The target is MYB transcription factor 28, from rosids.

Target sequence: MSRKPCCVGEGLKKGAWTTEEDKKLISYIHEHGEGGWRDIPQKAGLKRCGKSCRLRWTNYLKPEIKRGEFSSEEEQIIIMLHASRGNKWSVIARHLPRRTDNEIKNYWNTHLKKRLIEQGTDPVTHKPLASNTNPSYCT

Starting minibinder sequence: NEEERAEILRRYAQQFQEIIERRGGSYDREFRDLFRRIQIATDYEELFDLVIKLLAKILKRRRQ

Modelled complex:
């Protein structure tokens, strides 16, 4: 078999991909495009083999792969972390290993802010909306 | 301030617990303990650490 060694031997990381590894791969590919998988680990600063990078991208990170909608658990995690950290999307993404900071920011802006307002919560302060000066909601 | 942020986190944790229970989800004793400890914690750093533990446990469990 002419398969290249993949993630075996000393110096190569084994096990599940971390969010930091995912972000390095995503950033590299966004900047330089797909292809050249043999060289990507070195150029992206990853201790993974090229095959591992290709499989991770193709099966999990590629934008065309439907990751499914955000689960209600993921939504609650984003909301709770935003209450703690604000618009620090990269910090929040550290806790959501299958999601990028851009995905989380976009979902926040298109869905979660509106949902919080509908539920009577200010999405900036995370406090109940005042009903005496802005009667658009009930709290 | 940290007291306000702690109260916000407690409120969100309670809402999350209610959502899980409404869906008929059964969480183990460790989940219930984490929710309970979040409600009684008075120190924001302790509360945040408990929230992080809760979130890590949720992410390890397969969603249904």
């Amino acid at each position: 078999m002419s398969r290249k060694p993949c993630c075996v031997g000393e110096g190569l990381k084994k096990g599940a991909w971390t969010t930091e590894e995912d972000k390095k791969l995503i950033s590299y590919i966004h900047e330089h495009g797909e292809g050249g998988w043999r060289d990507i680990p070195q150029k992206a600063g990853l201790k993974r083999c090229g095959k591992s990078c290709r499989l991770r991208w193709t099966n999990y990170l590629k934008p065309e792969i439907k990751r499914g909608e955000f689960s209600s658990e993921e939504e609650q995690i984003i909301i709770m972390l935003h209450a703690s950290r604000g618009n620090k999307w990269s910090v929040i993404a550290r806790h959501l290993p299958r999601r990028t900071d851009n995905e989380i920011k976009n979902y926040w802006n298109t869905h979660l802010k509106k949902r919080l307002i509908e539920q009577g919560t200010d999405p900036v302060t995370h406090k109940p909306l005042a009903s005496n000066t802005n009667p658009s909601y009930c709290t | 301030n940290e007291e306000e942020r702690a109260e916000i986190l407690r409120r969100y944790a309670q809402q999350f617990q209610e959502i899980i229970e409404r869906r008929g989800g059964s969480y183990d004793r460790e989940f219930r303990d984490l929710f309970r400890r979040i409600q009684i914690a008075t120190d924001y750093e302790e509360l945040f650490d408990l929230v992080i533990k809760l979130l890590a446990k949720i992410l390890k469990r397969r969603r249904q």

All structures and outcomes described here are computed rather than measured, with each effect judged at the interface of a predicted complex.

The first mutant, I8L/L55K, takes the starting design as its template. Binder I8 in helix 1 rests against target H126, and L55 in helix 3 lies against target I77 and L81. Predicted binding is far weaker, and both edits are dropped. The binder can no longer be placed reliably on the target. Burying a charged lysine among hydrophobic side chains is a likely cause, although I8L may contribute.

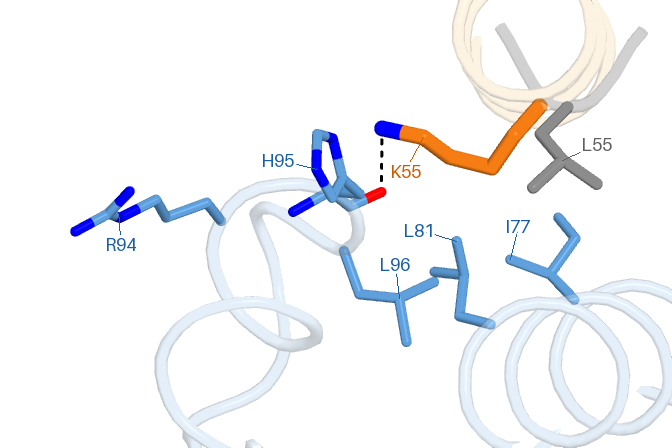
L55K beside target I77, L81 and H95, with the old side chain gray, the new one orange and target residues blue. Here and below, any dashes link polar atoms that lie close in one sampled model; some don't hold up in repeat predictions, and the text doesn't count them.

I8W/I19L alters two isoleucines in helix 1, one against target H126 and the other just grazing target Q76. This pair also weakens predicted binding greatly. No dependable arrangement of the complex emerges, so the idea that tryptophan is too bulky beside H126 remains a conjecture.

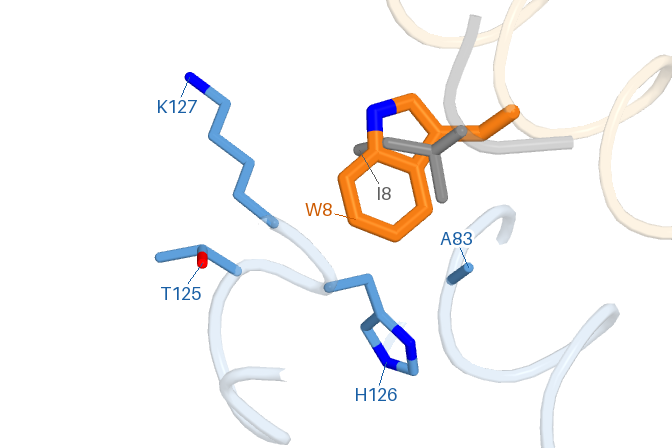
I8W near target A83, T125, H126 and K127.

F16L removes a helix 1 ring that lies along target E73 and Q76. Predicted binding is essentially unchanged, and the template keeps F16. Leucine touches the same residues as well as target M80, while binder Q15 gains a hydrogen bond to Q76. An aromatic ring therefore seems dispensable here if a sizeable hydrophobic side chain replaces it.

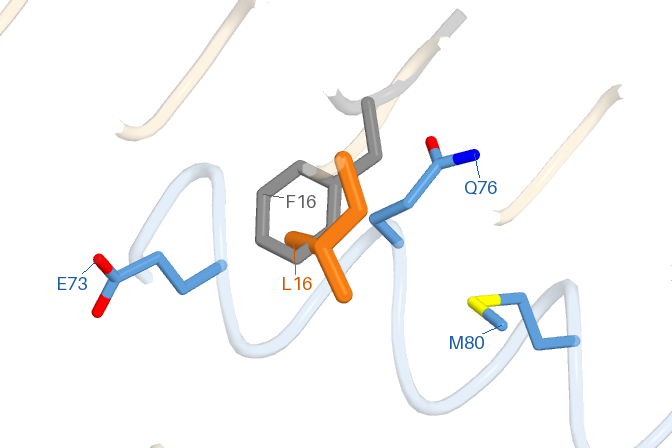
F16L with target E73, Q76 and M80.

T42K/L55I combines an edit at a binder loop residue that has no lasting target contact with one at the leucine facing target I77 and L81. Predicted binding is stronger, and this mutant becomes the template. K42 remains free of the target, and I55 keeps both hydrophobic partners. The different branching of isoleucine may suit this patch, but the contacts do not explain the gain, and neither edit can be credited alone.

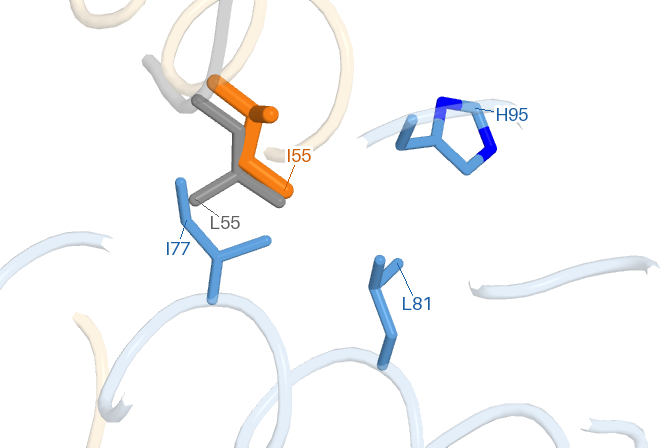
L55I with target I77, L81 and H95.

I52V trims a methyl group from the helix 3 residue that leans on target H95. The modelled binding holds level, and I52 stays. Valine still reaches H95, suggesting that the extra carbon matters little. Binder R63 also comes near the like-charged target R98, without an evident net cost.

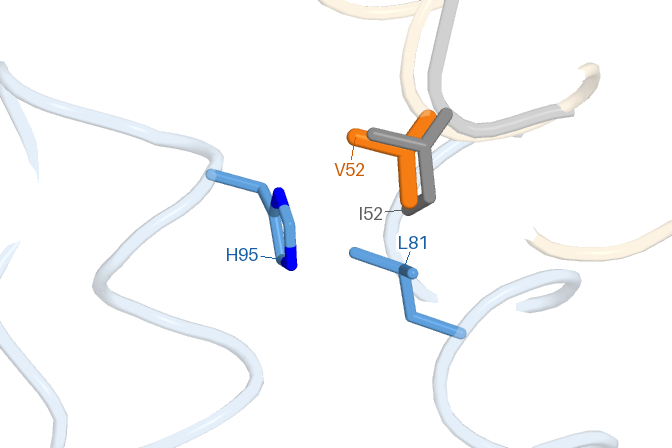
I52V beside target L81 and H95.

In I8L/Y12F, both edited helix 1 residues contact target H126. Y12 hydrogen-bonds to that histidine, nestles against target I79, M80 and A83, and has a backbone hydrogen bond with target Q76. The result is much weaker predicted binding, with no trustworthy placement of the binder. Phenylalanine lacks the hydroxyl that can bond to H126, which may matter, but I8L also appeared in an earlier mutant that could not be placed.

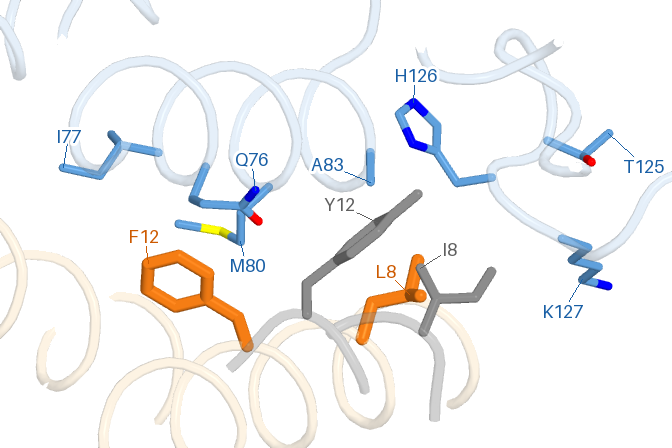
Y12F and I8L among target Q76, M80, A83 and H126.

Y12K changes the same tyrosine alone, putting a flexible, charged chain where the ring meets target I79, M80, A83 and H126. Predicted binding falls sharply. Lysine still touches I79, M80 and H126, but loses A83 and the hydrogen bonds. Binder I8 also parts from H126, and binder V51 from M80, so the tyrosine appears to support the packing around it as well as its own.

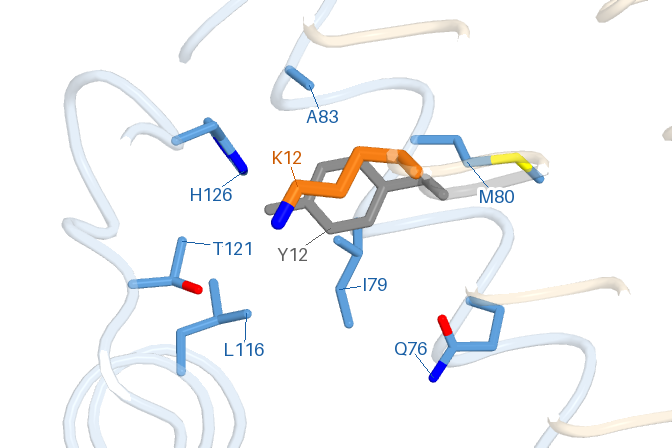
Y12K with target Q76, I79, M80, A83 and H126.

Y44F removes the hydroxyl from a helix 3 tyrosine that only brushes target S84. Predicted binding becomes far stronger, and the edit joins T42K/L55I in the template. F44 now settles against S84, and binder I55 extends its contact to target M80, although binder I58 leaves target E73. Without a polar group that needs water or a partner, the ring can probably sit closer and improve the seating of helix 3.

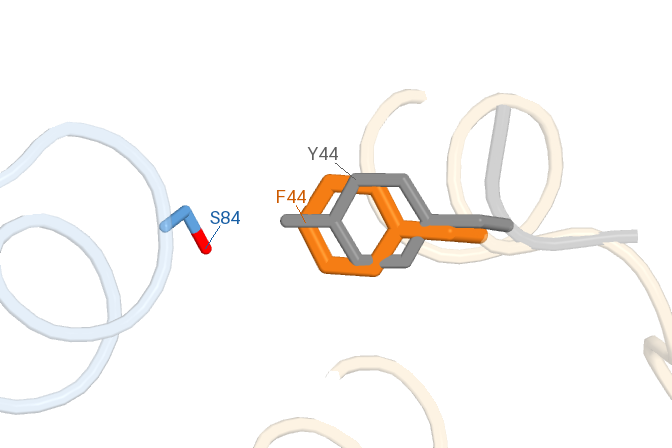
Y44F next to target S84.

Q14R adds a positive charge at a helix 1 position with no persistent target contact. The mutant is predicted to bind more weakly and is set aside. R14 finds no partner either, yet binder I19, F44 and I55 lose their contacts with target S72, S84 and M80, respectively. The effect seems indirect, and its cause is unclear.

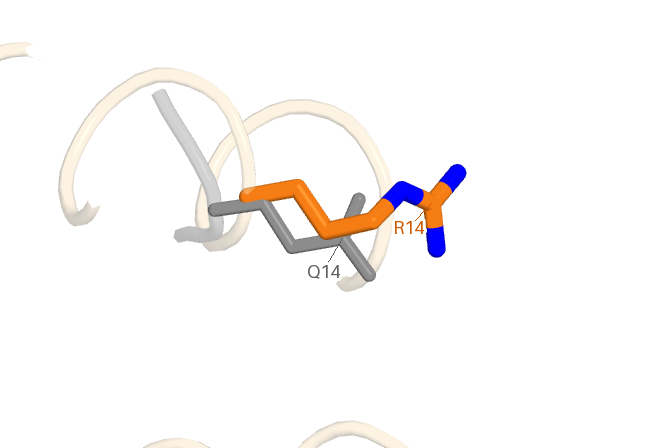
Q14R, with no target residue near enough to be drawn.

F44L exchanges the binder ring resting on target S84 for a smaller, branched side chain. A large drop in predicted binding follows. Leucine makes no stable contact with the target, and binder I55 loses target M80. Hydrophobic character alone seems insufficient at this position without the reach or flat face of the ring.

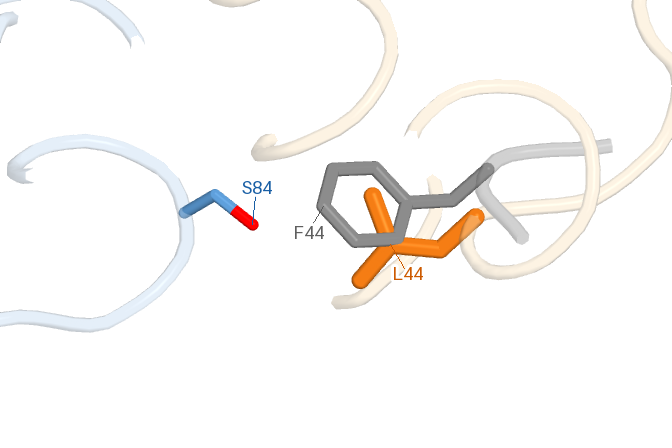
F44L next to target S84.

Q39E/V51M places a negative charge on a helix 2 residue that does not engage the target and lengthens the helix 3 valine touching target M80. Predicted binding is much weaker. E39 stays unengaged and M51 still meets M80, but binder I55 loses M80 and binder F48 loses target L81. Methionine may crowd its neighbours away from the surface, though an effect of the new charge cannot be excluded.

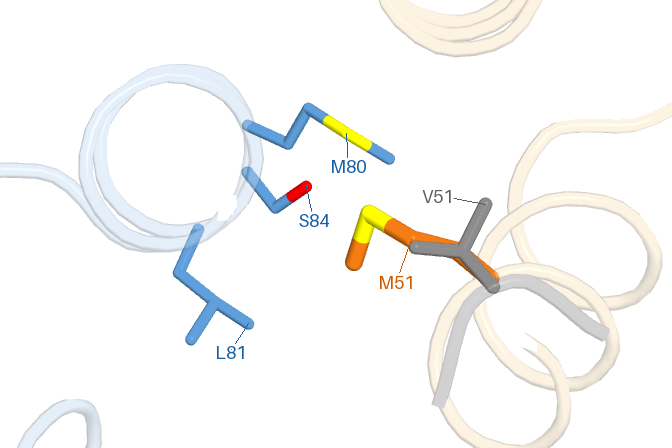
V51M with target M80, L81 and S84.

I20F/R23K edits helix 1 near target E73, which I20 touches only lightly and R23 holds in a salt bridge. Computed binding weakens greatly. F20 is no more involved than isoleucine was, K23 trades the salt bridge for a hydrogen bond to target S72, and binder I19 loses S72. Either the added bulk or the shorter basic side chain could disturb this end of the helix.

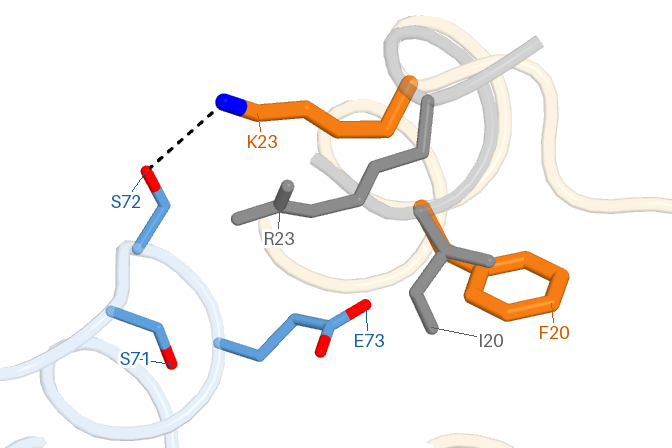
R23K and I20F near target S71, S72 and E73.

F16V/L59F shrinks the helix 1 residue spanning target E73, Q76, I77 and M80, and enlarges the helix 3 leucine touching I77. Together the edits give weaker predicted binding. V16 retains only M80, and binder Y12 loses its backbone bond with Q76, whereas F59 spreads over target E74, I77, L96 and P97. The losses around the small valine plausibly outweigh these additions, but the edits are not tested separately.

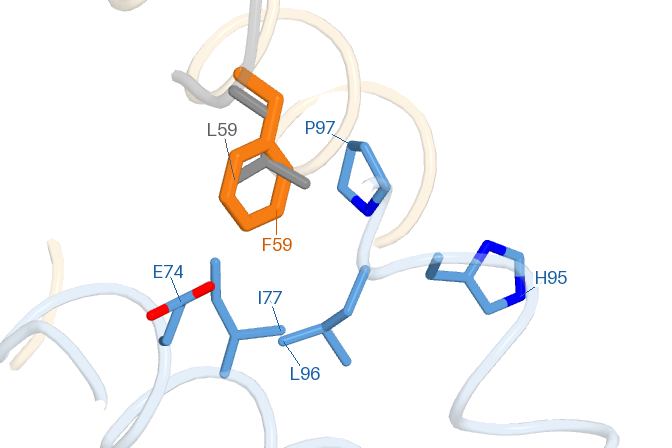
L59F among target E74, I77, L96 and P97.

R23H replaces the binder arginine paired with target E73 by a shorter, mostly neutral residue. There is little change in predicted binding, and the template retains R23. Histidine merely skims target S72, so the salt bridge appears to add little. By inference, its loss alone is unlikely to explain the result for I20F/R23K.

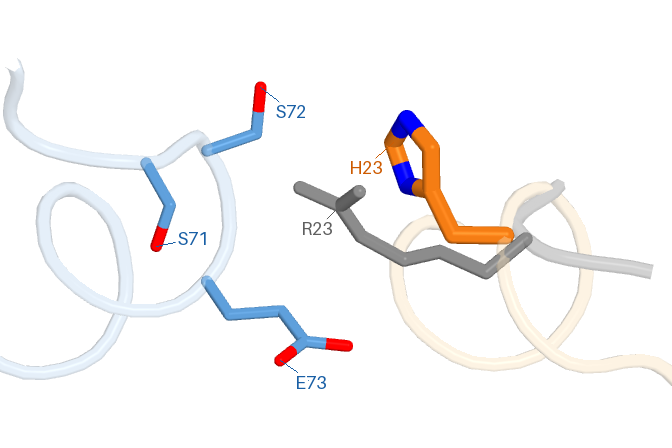
R23H near target S71, S72 and E73.

E21K reverses a charge on helix 1 at a site without a regular target partner. Predicted binding stays about the same, and the edit is not adopted. Lysine likewise makes no lasting contact, as would be expected for a position facing solvent.

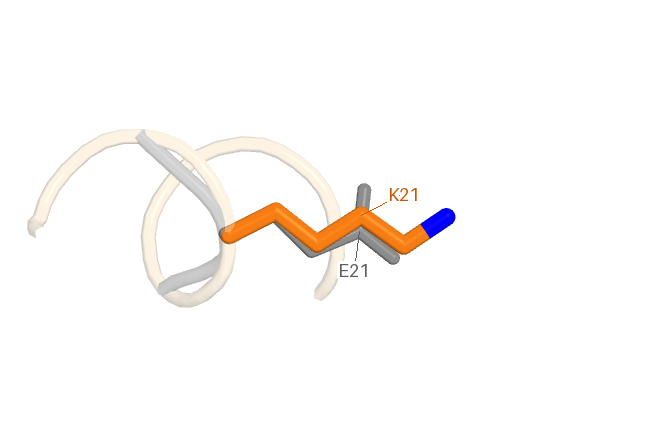
E21K, with no target residue within drawing range.

F44V puts a short, branched residue in place of the binder phenylalanine lying on target S84. Binding is predicted to be far weaker. As with leucine, the position disengages and binder I55 loses target M80, which supports the view that a ring is needed to bridge the gap.

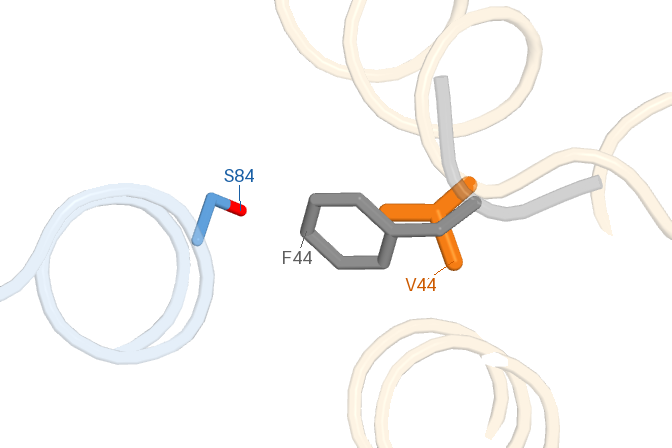
F44V next to target S84.

I8K/L9V changes adjacent helix 1 residues that contact target H126 and M80, respectively. Predicted binding weakens markedly. K8 touches target T125 and H126 and hydrogen-bonds to the T125 backbone, while V9 shifts to target A83 and S84. Binder R23 and I58 also gain contacts, but binder Y12 and Q15 lose their bonds with target Q76, and binder F16 loses target I77. The new contacts may come at the price of a less snug fit in the middle of helix 1.

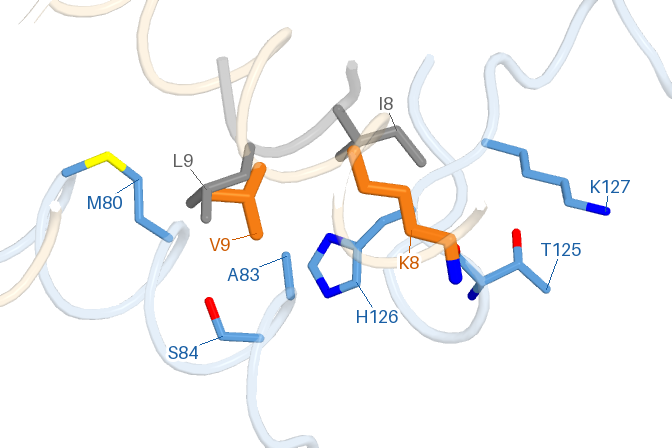
I8K and L9V with target M80, A83, S84, T125 and H126.

I19H/I55M replaces the helix 1 isoleucine covering target S72, E73 and Q76 and the helix 3 isoleucine seated on target I77, M80 and L81. The prediction is for much weaker binding. M55 keeps the same partners, but H19 has only a glancing contact with S72, and binder Y12 and Q15 lose their bonds with Q76. Poorer packing by the polar histidine is a likely reason, although the flexibility of methionine may also cost something.

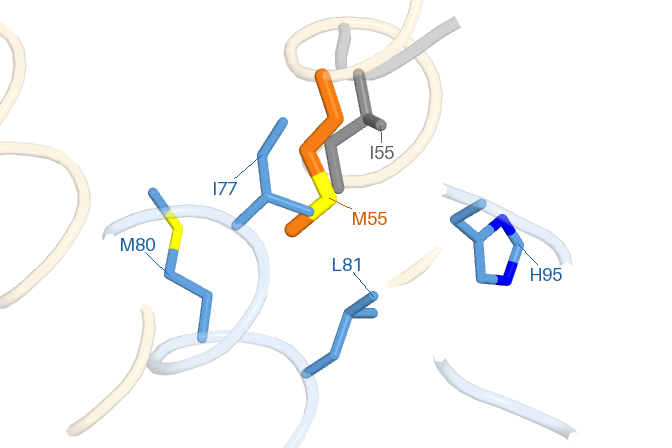
I55M with target I77, M80, L81 and H95.

The best design overall carries T42K/Y44F/L55I, and its predicted binding is far stronger than that of the starting design, with a confidently modelled interface.

Final sequence: NEEERAEILRRYAQQFQEIIERRGGSYDREFRDLFRRIQIAKDFEELFDLVIKLIAKILKRRRQ

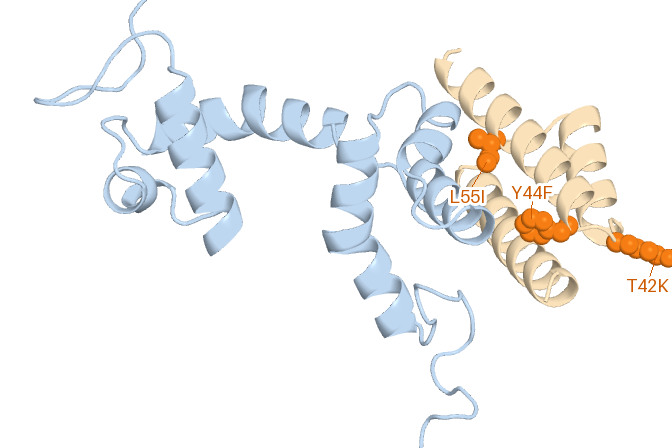
The whole final complex, with the target pale blue, the binder pale orange and the side chains changed by T42K/Y44F/L55I as orange spheres.

The predictions favor a binder that covers the target's hydrophobic patch of I77, I79, M80 and L81 with helices 1 and 3. On helix 1, they favor tyrosine at position 12, joining that patch to target H126, and a substantial hydrophobic residue at 16, either phenylalanine or leucine. Isoleucine is the safest choice at 8 and 19, although the evidence comes only from paired edits. On helix 3, the clearest preference is for phenylalanine at 44, against target S84, over tyrosine, leucine or valine. Compact, branched hydrophobic residues suit 51, 52 and 55, alongside binder F48.

The changes to avoid are lysine at binder position 12, smaller aliphatic residues at 44 and, less certainly, charge at 55, methionine at 51 or 55 and valine at 16. The salt bridge from binder R23 to target E73 appears optional. Positions outside the interface still call for care, since E21K leaves predicted binding unchanged while Q14R weakens it.